The target is the endoribonuclease YbeY from Verrucomicrobiota: MSSNPPPEHLPELLLVNRQRTVSYDVKFIRRIGELAMPHCVAACKSDEAALASLRSVEVSIVSDKTIAKVHGEFFDDPTPTDVITFLHGELVLGAETIRANAKTYRQSPNDEAALCVVHGLLHLAGWNDLRKREAESMAKRQEKIFQLARAALKSA

The starting design is a 92-residue minibinder: MFLTALQEMFDYIKKIIEKGGLTSEELEEEIKELEEMVEEVAERRKKYGEDDPEYVRAVLRVRRELFAFFRKIARRAGLPPEEFIVIRNRSR

A model of the two together, with the target as the first chain:
Amino acid sequence: MSSNPPPEHLPELLLVNRQRTVSYDVKFIRRIGELAMPHCVAACKSDEAALASLRSVEVSIVSDKTIAKVHGEFFDDPTPTDVITFLHGELVLGAETIRANAKTYRQSPNDEAALCVVHGLLHLAGWNDLRKREAESMAKRQEKIFQLARAALKSA
Amino acid sequence: MFLTALQEMFDYIKKIIEKGGLTSEELEEEIKELEEMVEEVAERRKKYGEDDPEYVRAVLRVRRELFAFFRKIARRAGLPPEEFIVIRNRSR
Repeated sequence: MSSNPPPEHLPELLLVNRQRTVSYDVKFIRRIGELAMPHCVAACKSDEAALASLRSVEVSIVSDKTIAKVHGEFFDDPTPTDVITFLHGELVLGAETIRANAKTYRQSPNDEAALCVVHGLLHLAGWNDLRKREAESMAKRQEKIFQLARAALKSA
Repeated sequence: MFLTALQEMFDYIKKIIEKGGLTSEELEEEIKELEEMVEEVAERRKKYGEDDPEYVRAVLRVRRELFAFFRKIARRAGLPPEEFIVIRNRSR
């Protein structure tokens, strides 16, 4: 019954930046992910969700060239994307795509990257964005958790 | 920390093998080889620490080997990649 009471261990968030094209505040992004983690675990759709049993989640910030290669290796679609979630507990973030999306959504690249981390954690928690209703529900939960983590960071 | 992530990836691959009913002496040998590689990374971490450049290089090499094996297993099991990988389906 790892999901209730709160587990003695929350998944540890491990973040590594593997690119230098885009400047990211790695400490901020990692801290938001850490602060978001308890909320994402609490939001698990079932005890069978990956996040309910993972010991760690690794986040890699990589170039768009690298994420496109990963995308192509598994889906025969070698185009960049903002985040790939591996259900074994890994998130891969595409640095240039995230920067471009941040501009489109009028957010800082650091906020957009942190939102991508929360998005991936919710996928690990069993949320999906396949249908419009589910995507809207997931986006609302993602934003709520991000704001809670952001607020907690300020009060620390 | 990277070692935990390698171990979790490998454990997940083993679950896919079991779920898919994939058994062969070839696979058992590959699993044994990968286990030895992960153990060698663990021994290097313990002996030299996480900041050792050869430890980091070994982690990256074993990670590439695990990804190659992961793709092979997914194909043999007939599992679509969507069963173990999620790509964002909608922009917000």

The binder's first helix lies against target R55, S56, E58 and H88, and its third helix faces target F74, F86 and E90. A short binder strand pairs with the target strand around T85, and the binder's tail reaches toward target E112 and L130. Every structure and change in binding described here is a computer prediction, not an experimental observation.

Each variant is made from the reference, meaning the best design so far, and compared with it.

## Positions 63 and 83

Binder R63 forms a salt bridge with target E90, close to the like-charged target R18, while binder E83 only grazes target L87. Is R to Q at position 63, with E to P at position 83, predicted to make the association less stable?

Yes, far less stable. The model cannot place this variant reliably, so its contacts are unknown. The lost charge or the rigid proline could be responsible.

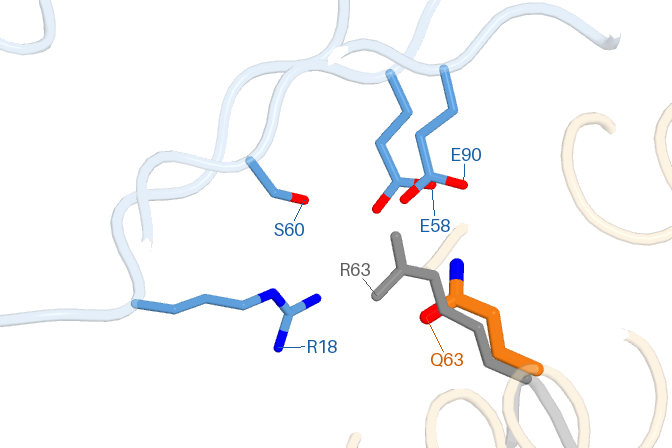
R to Q at position 63, overlaid on the earlier pose near target R18, E58 and E90, with the old side chain gray, the new one orange and target residues blue. The close-ups each come from a single predicted structure, whose polar contacts are dashed; only those that persist from model to model count as bonds in the text.

## Positions 8 and 85

Binder E8 hydrogen-bonds to the backbone of target R55 and S56, and binder I85 rests against target F74, F75 and F86. Is a variant with E to Q at position 8 and I to V at position 85 predicted to bind worse?

No, it is better, and becomes the reference. Q8 keeps the hydrogen bonds and also touches target L54, while V85 keeps its aromatic neighbours. A neutral amide may sit more comfortably near target E58, though either mutation could supply the gain.

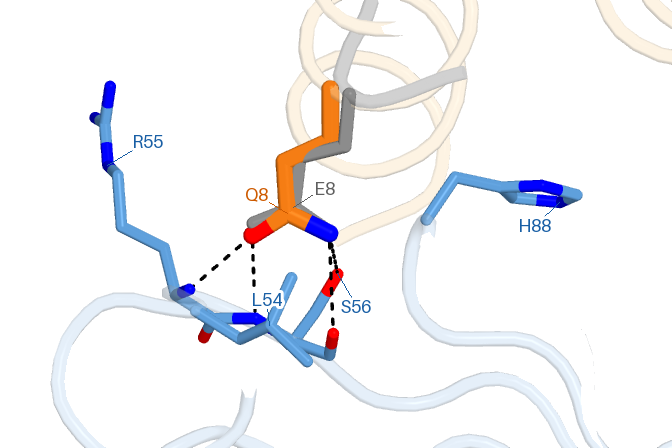
E to Q at position 8, with target L54, R55, S56 and H88.

## Position 86

Binder V86 pairs its backbone with target T85 and touches target H123. Does V to Y at position 86 compromise predicted binding?

It strengthens it greatly, and this variant becomes the reference. Y86 preserves those contacts and extends to target L87, N128 and L130. The large ring probably fills space that valine leaves empty.

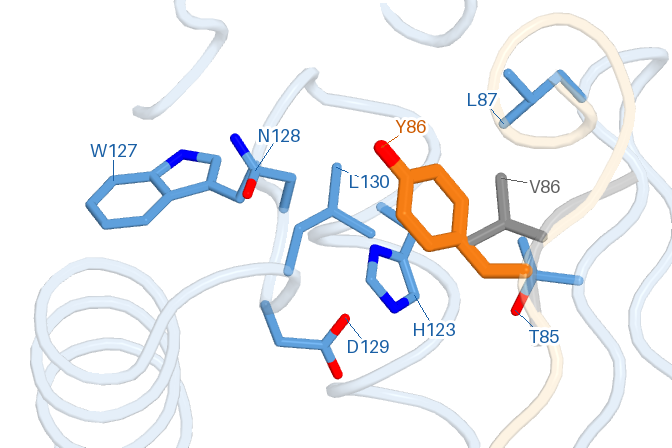
V to Y at position 86, with target T85, L87, H123, N128 and L130.

## Positions 12, 85 and 87

Binder Y12 lies against target L87 and H88, binder V85 against target F75 and F86, and binder I87 against target H71, F75, T81 and I84. Do Y to F at position 12, V to I at position 85 and I to V at position 87 enhance predicted binding?

Yes, and all are carried into the new reference. F12 and V87 keep the same partners, while the restored I85 also reaches target F74 and I84. A snugger hydrophobic fit is plausible, but no single mutation can take the credit.

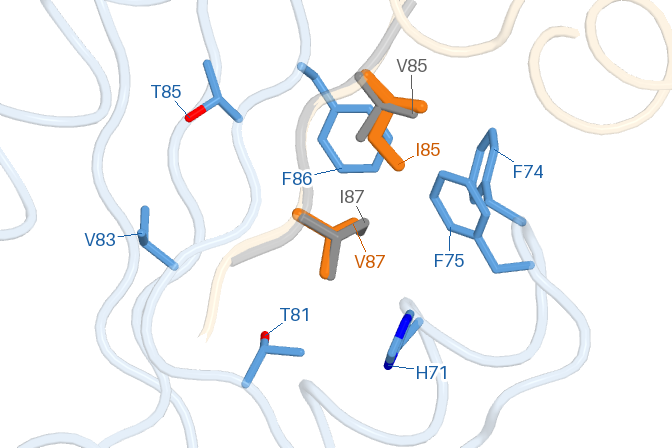
I to V at position 87 and V to I at position 85, with target H71, F74, F75, T81 and F86.

## Positions 5, 67 and 91

Binder A5 touches target E58, binder F67 meets target F74 and F86, and binder S91 hydrogen-bonds to target N101. Do A to V at position 5, F to Q at position 67 and S to I at position 91 help or hurt?

Neither, by prediction, so the reference stands. V5 still touches target E58, Q67 loses its hold, and I91 settles against target L115, C116 and H119. Gains and losses may cancel.

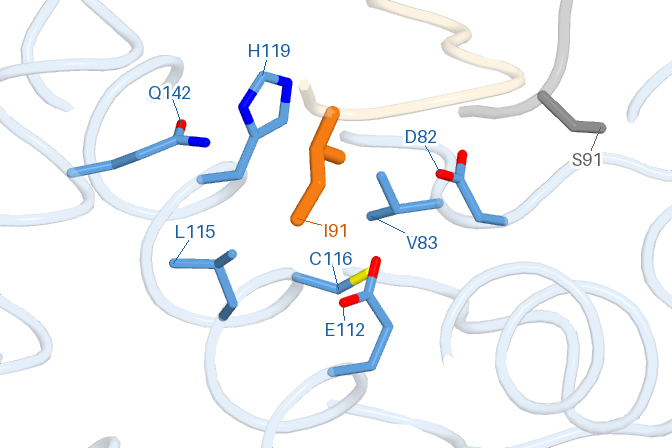
S to I at position 91, with the old binder overlaid on the new pose near target L115, C116, H119 and Q142.

## Position 8

Binder Q8 touches target L54 and hydrogen-bonds to target R55 and S56. Does Q to L at position 8 make the modelled association less stable?

Yes, much less. L8 only brushes the surrounding target residues. Leucine cannot replace those hydrogen bonds, which likely anchor the binder's first helix.

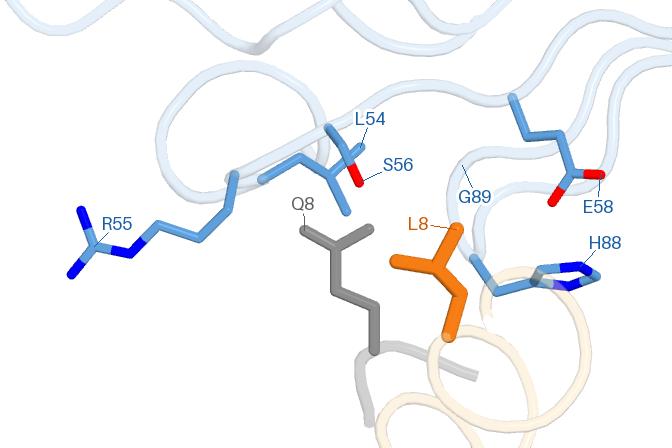
Q to L at position 8, with target L54, R55, S56 and H88.

## Positions 66 and 67

Binder L66 has no lasting target contact, while binder F67 sits against target F74 and F86. Is a variant with L to G at position 66 and F to H at position 67 expected to bind worse?

Yes, worse. H67 keeps the aromatic contacts and adds a hydrogen bond to target E90, but binder F70 slips off target F74 and F86. Glycine may loosen the helix, although its effect is not isolated.

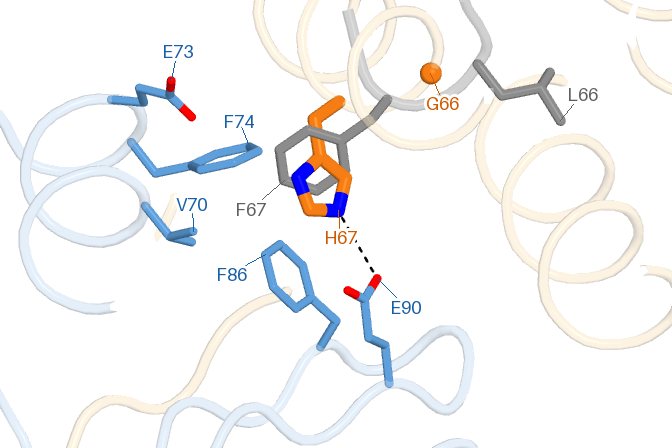
F to H at position 67 and L to G at position 66, with target F74, F86 and E90.

## Position 84

Binder F84 touches target F74 and pairs its backbone with target L87. Does F to Y at position 84 compromise binding?

No, predicted binding is intact, and the reference stays. Y84 makes the same contacts, so its hydroxyl apparently adds little and costs little.

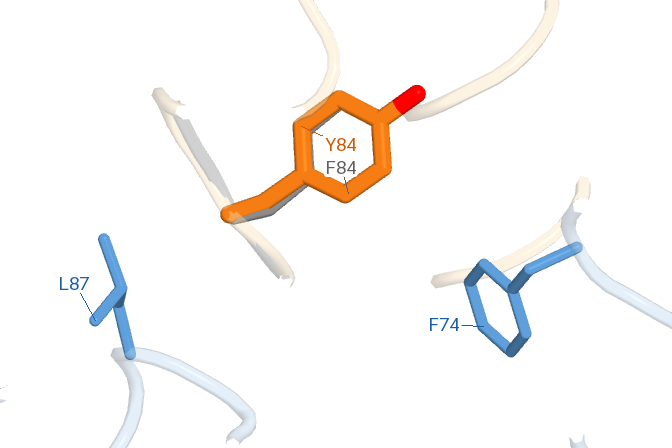
F to Y at position 84, with target F74 and L87.

## Positions 1, 5 and 88

Binder M1 touches target E12 and L14, and binder A5 touches target E58. Binder R88 pairs its backbone with target D82 and V83, while its side chain bonds to target D82 and H119. Do M to G at position 1, A to S at position 5 and R to P at position 88 enhance binding?

No, they reduce it in the prediction. G1 and S5 hydrogen-bond to target E12 and E58 respectively, but P88 loses the strand pairing and the salt bridge. Proline, which has no backbone NH to donate, is the likeliest cause, though it is not tested alone.

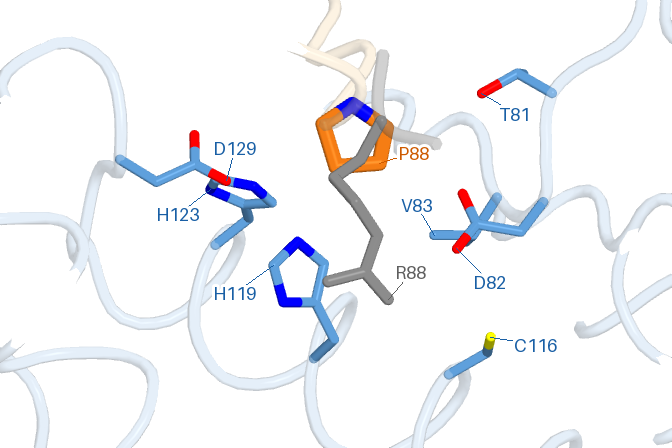
R to P at position 88, with target D82, V83 and H119.

## Positions 15, 63 and 92

Binder R63 now forms salt bridges with target E58 and E90, whereas binder K15 and R92 make no persistent target contact. Do K to V at position 15, R to L at position 63 and R to L at position 92 help or hurt?

They hurt predicted binding badly. None of the new residues engages the target. The lost salt bridges are the natural suspect, although all these mutations remove positive charge.

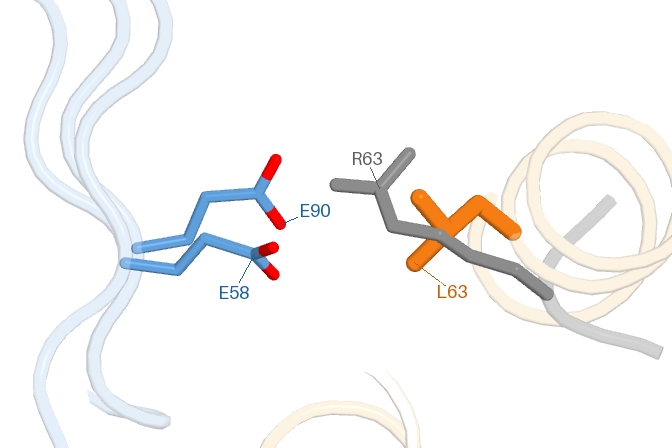
R to L at position 63, with target E58 and E90.

## Positions 59 and 68

Neither binder V59 nor binder A68 keeps contact with the target. Do V to H at position 59 and A to K at position 68 make the association less stable?

Yes, it is computed to be far less stable. H59 skims target R18 and E58, and K68 finds no partner. Binder R63 loses its bridge to target E58 and binder M1 loses its contacts, suggesting an indirect disturbance.

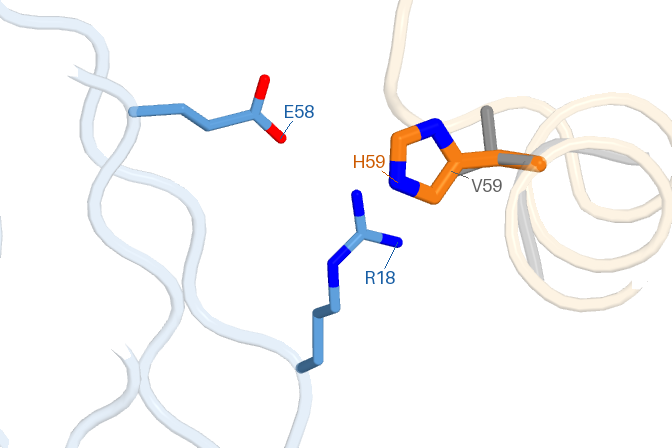
V to H at position 59, with the old binder overlaid on the new pose near target R18 and E58.

## Position 63

Binder R63 bridges target E58 and E90 in the reference. Is a variant with only R to M at position 63 predicted to bind worse?

Yes, far worse. M63 hardly reaches target E90. Methionine is long and flexible like arginine, so the missing ingredient is probably a charged or hydrogen-bonding group for these carboxylates.

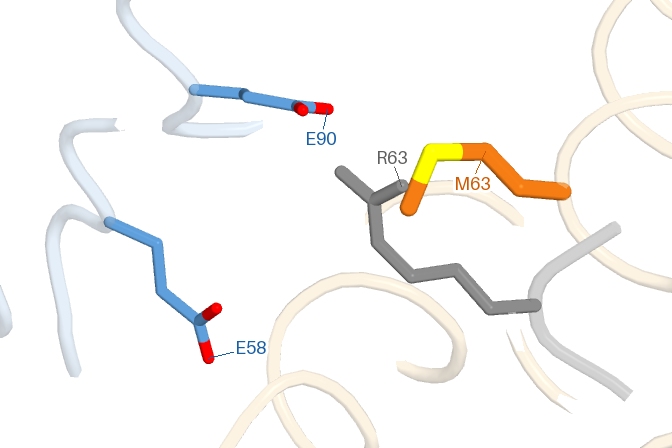
R to M at position 63, with target E58 and E90.

## Position 59

Binder V59 stays clear of the target. Does V to H at position 59, on its own, compromise predicted binding?

Yes, severely, so the lysine at position 68 is not needed for a large loss. H59 makes no stable target contact, yet binder M1 again lets go and binder R63 again loses target E58. Direct contacts do not explain this; the bulkier ring may disturb the binder's own packing.

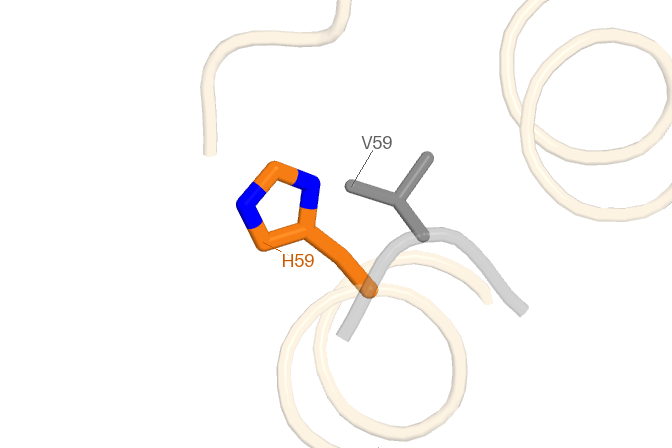
V to H at position 59, with no target residue near enough to be drawn.

## Positions 1 and 86

Binder M1 touches target E12 and L14, and binder Y86 lies among target L87, H123, N128 and L130. Do M to R at position 1 and Y to K at position 86 enhance binding?

No, modelled binding falls. R1 gains a salt bridge with target E12, and K86 hydrogen-bonds to target N128 but loses target L130. This fits a preference for a broad ring at position 86, though R1 may contribute.

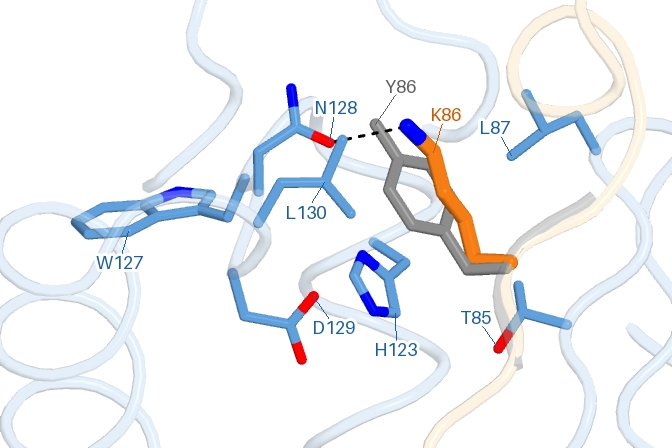
Y to K at position 86, with target T85, L87, H123, N128 and L130.

## Positions 63 and 87

Binder R63 pairs with target E58 and E90, and binder V87 nestles against target H71, F75, T81 and I84. Do R to H at position 63 and V to I at position 87 help or hurt?

Neither: predicted binding is about the same, and the reference stays. H63 hydrogen-bonds to target E90, and I87 keeps valine's partners. A polar link to target E90 may be enough, unless the isoleucine is offsetting a loss.

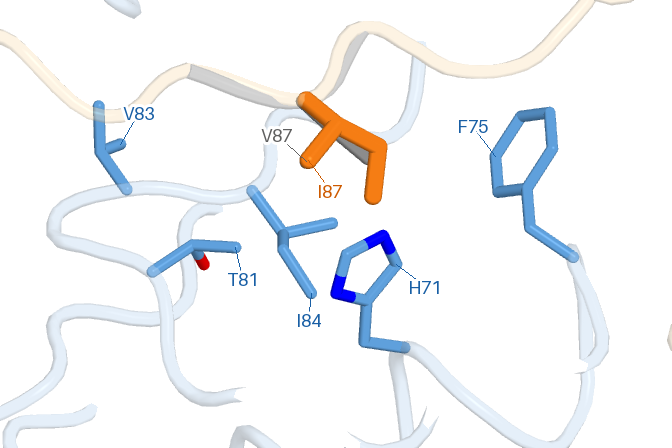
V to I at position 87, with target H71, F75, T81 and I84.

## What the target wants

The best design carries E to Q at position 8, Y to F at position 12, V to Y at position 86 and I to V at position 87, and is predicted to bind far better than the start: MFLTALQQMFDFIKKIIEKGGLTSEELEEEIKELEEMVEEVAERRKKYGEDDPEYVRAVLRVRRELFAFFRKIARRAGLPPEEFIYVRNRSR

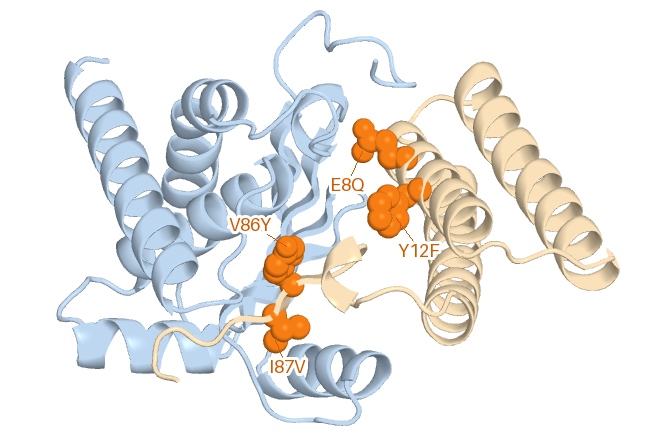
The final complex, with the target pale blue, the binder pale orange and side chains that differ from the start as orange spheres.

The predictions favor a binder that extends the target's sheet through binder positions 84 to 88. Tyrosine at position 86, reaching target H123 and L130, gives the clearest single gain. Branched hydrophobic side chains at positions 85 and 87 suit the surface around target F75, and either phenylalanine or tyrosine serves at position 84. Arginine at position 88 offers both backbone pairing and a salt bridge to target D82.

On the helices, the predictions favor glutamine at position 8 for the backbone of target R55 and S56, and an aromatic ring at position 12 against target L87 and H88. Position 63 wants arginine, or possibly histidine, facing target E90.

They disfavor leucine at position 8, nonpolar residues at position 63 and histidine at position 59, even though that position lies off the interface. Proline at position 83 or 88, glycine at position 66, glutamine at position 63 and lysine at position 86 are also suspect, although each is seen only alongside other mutations.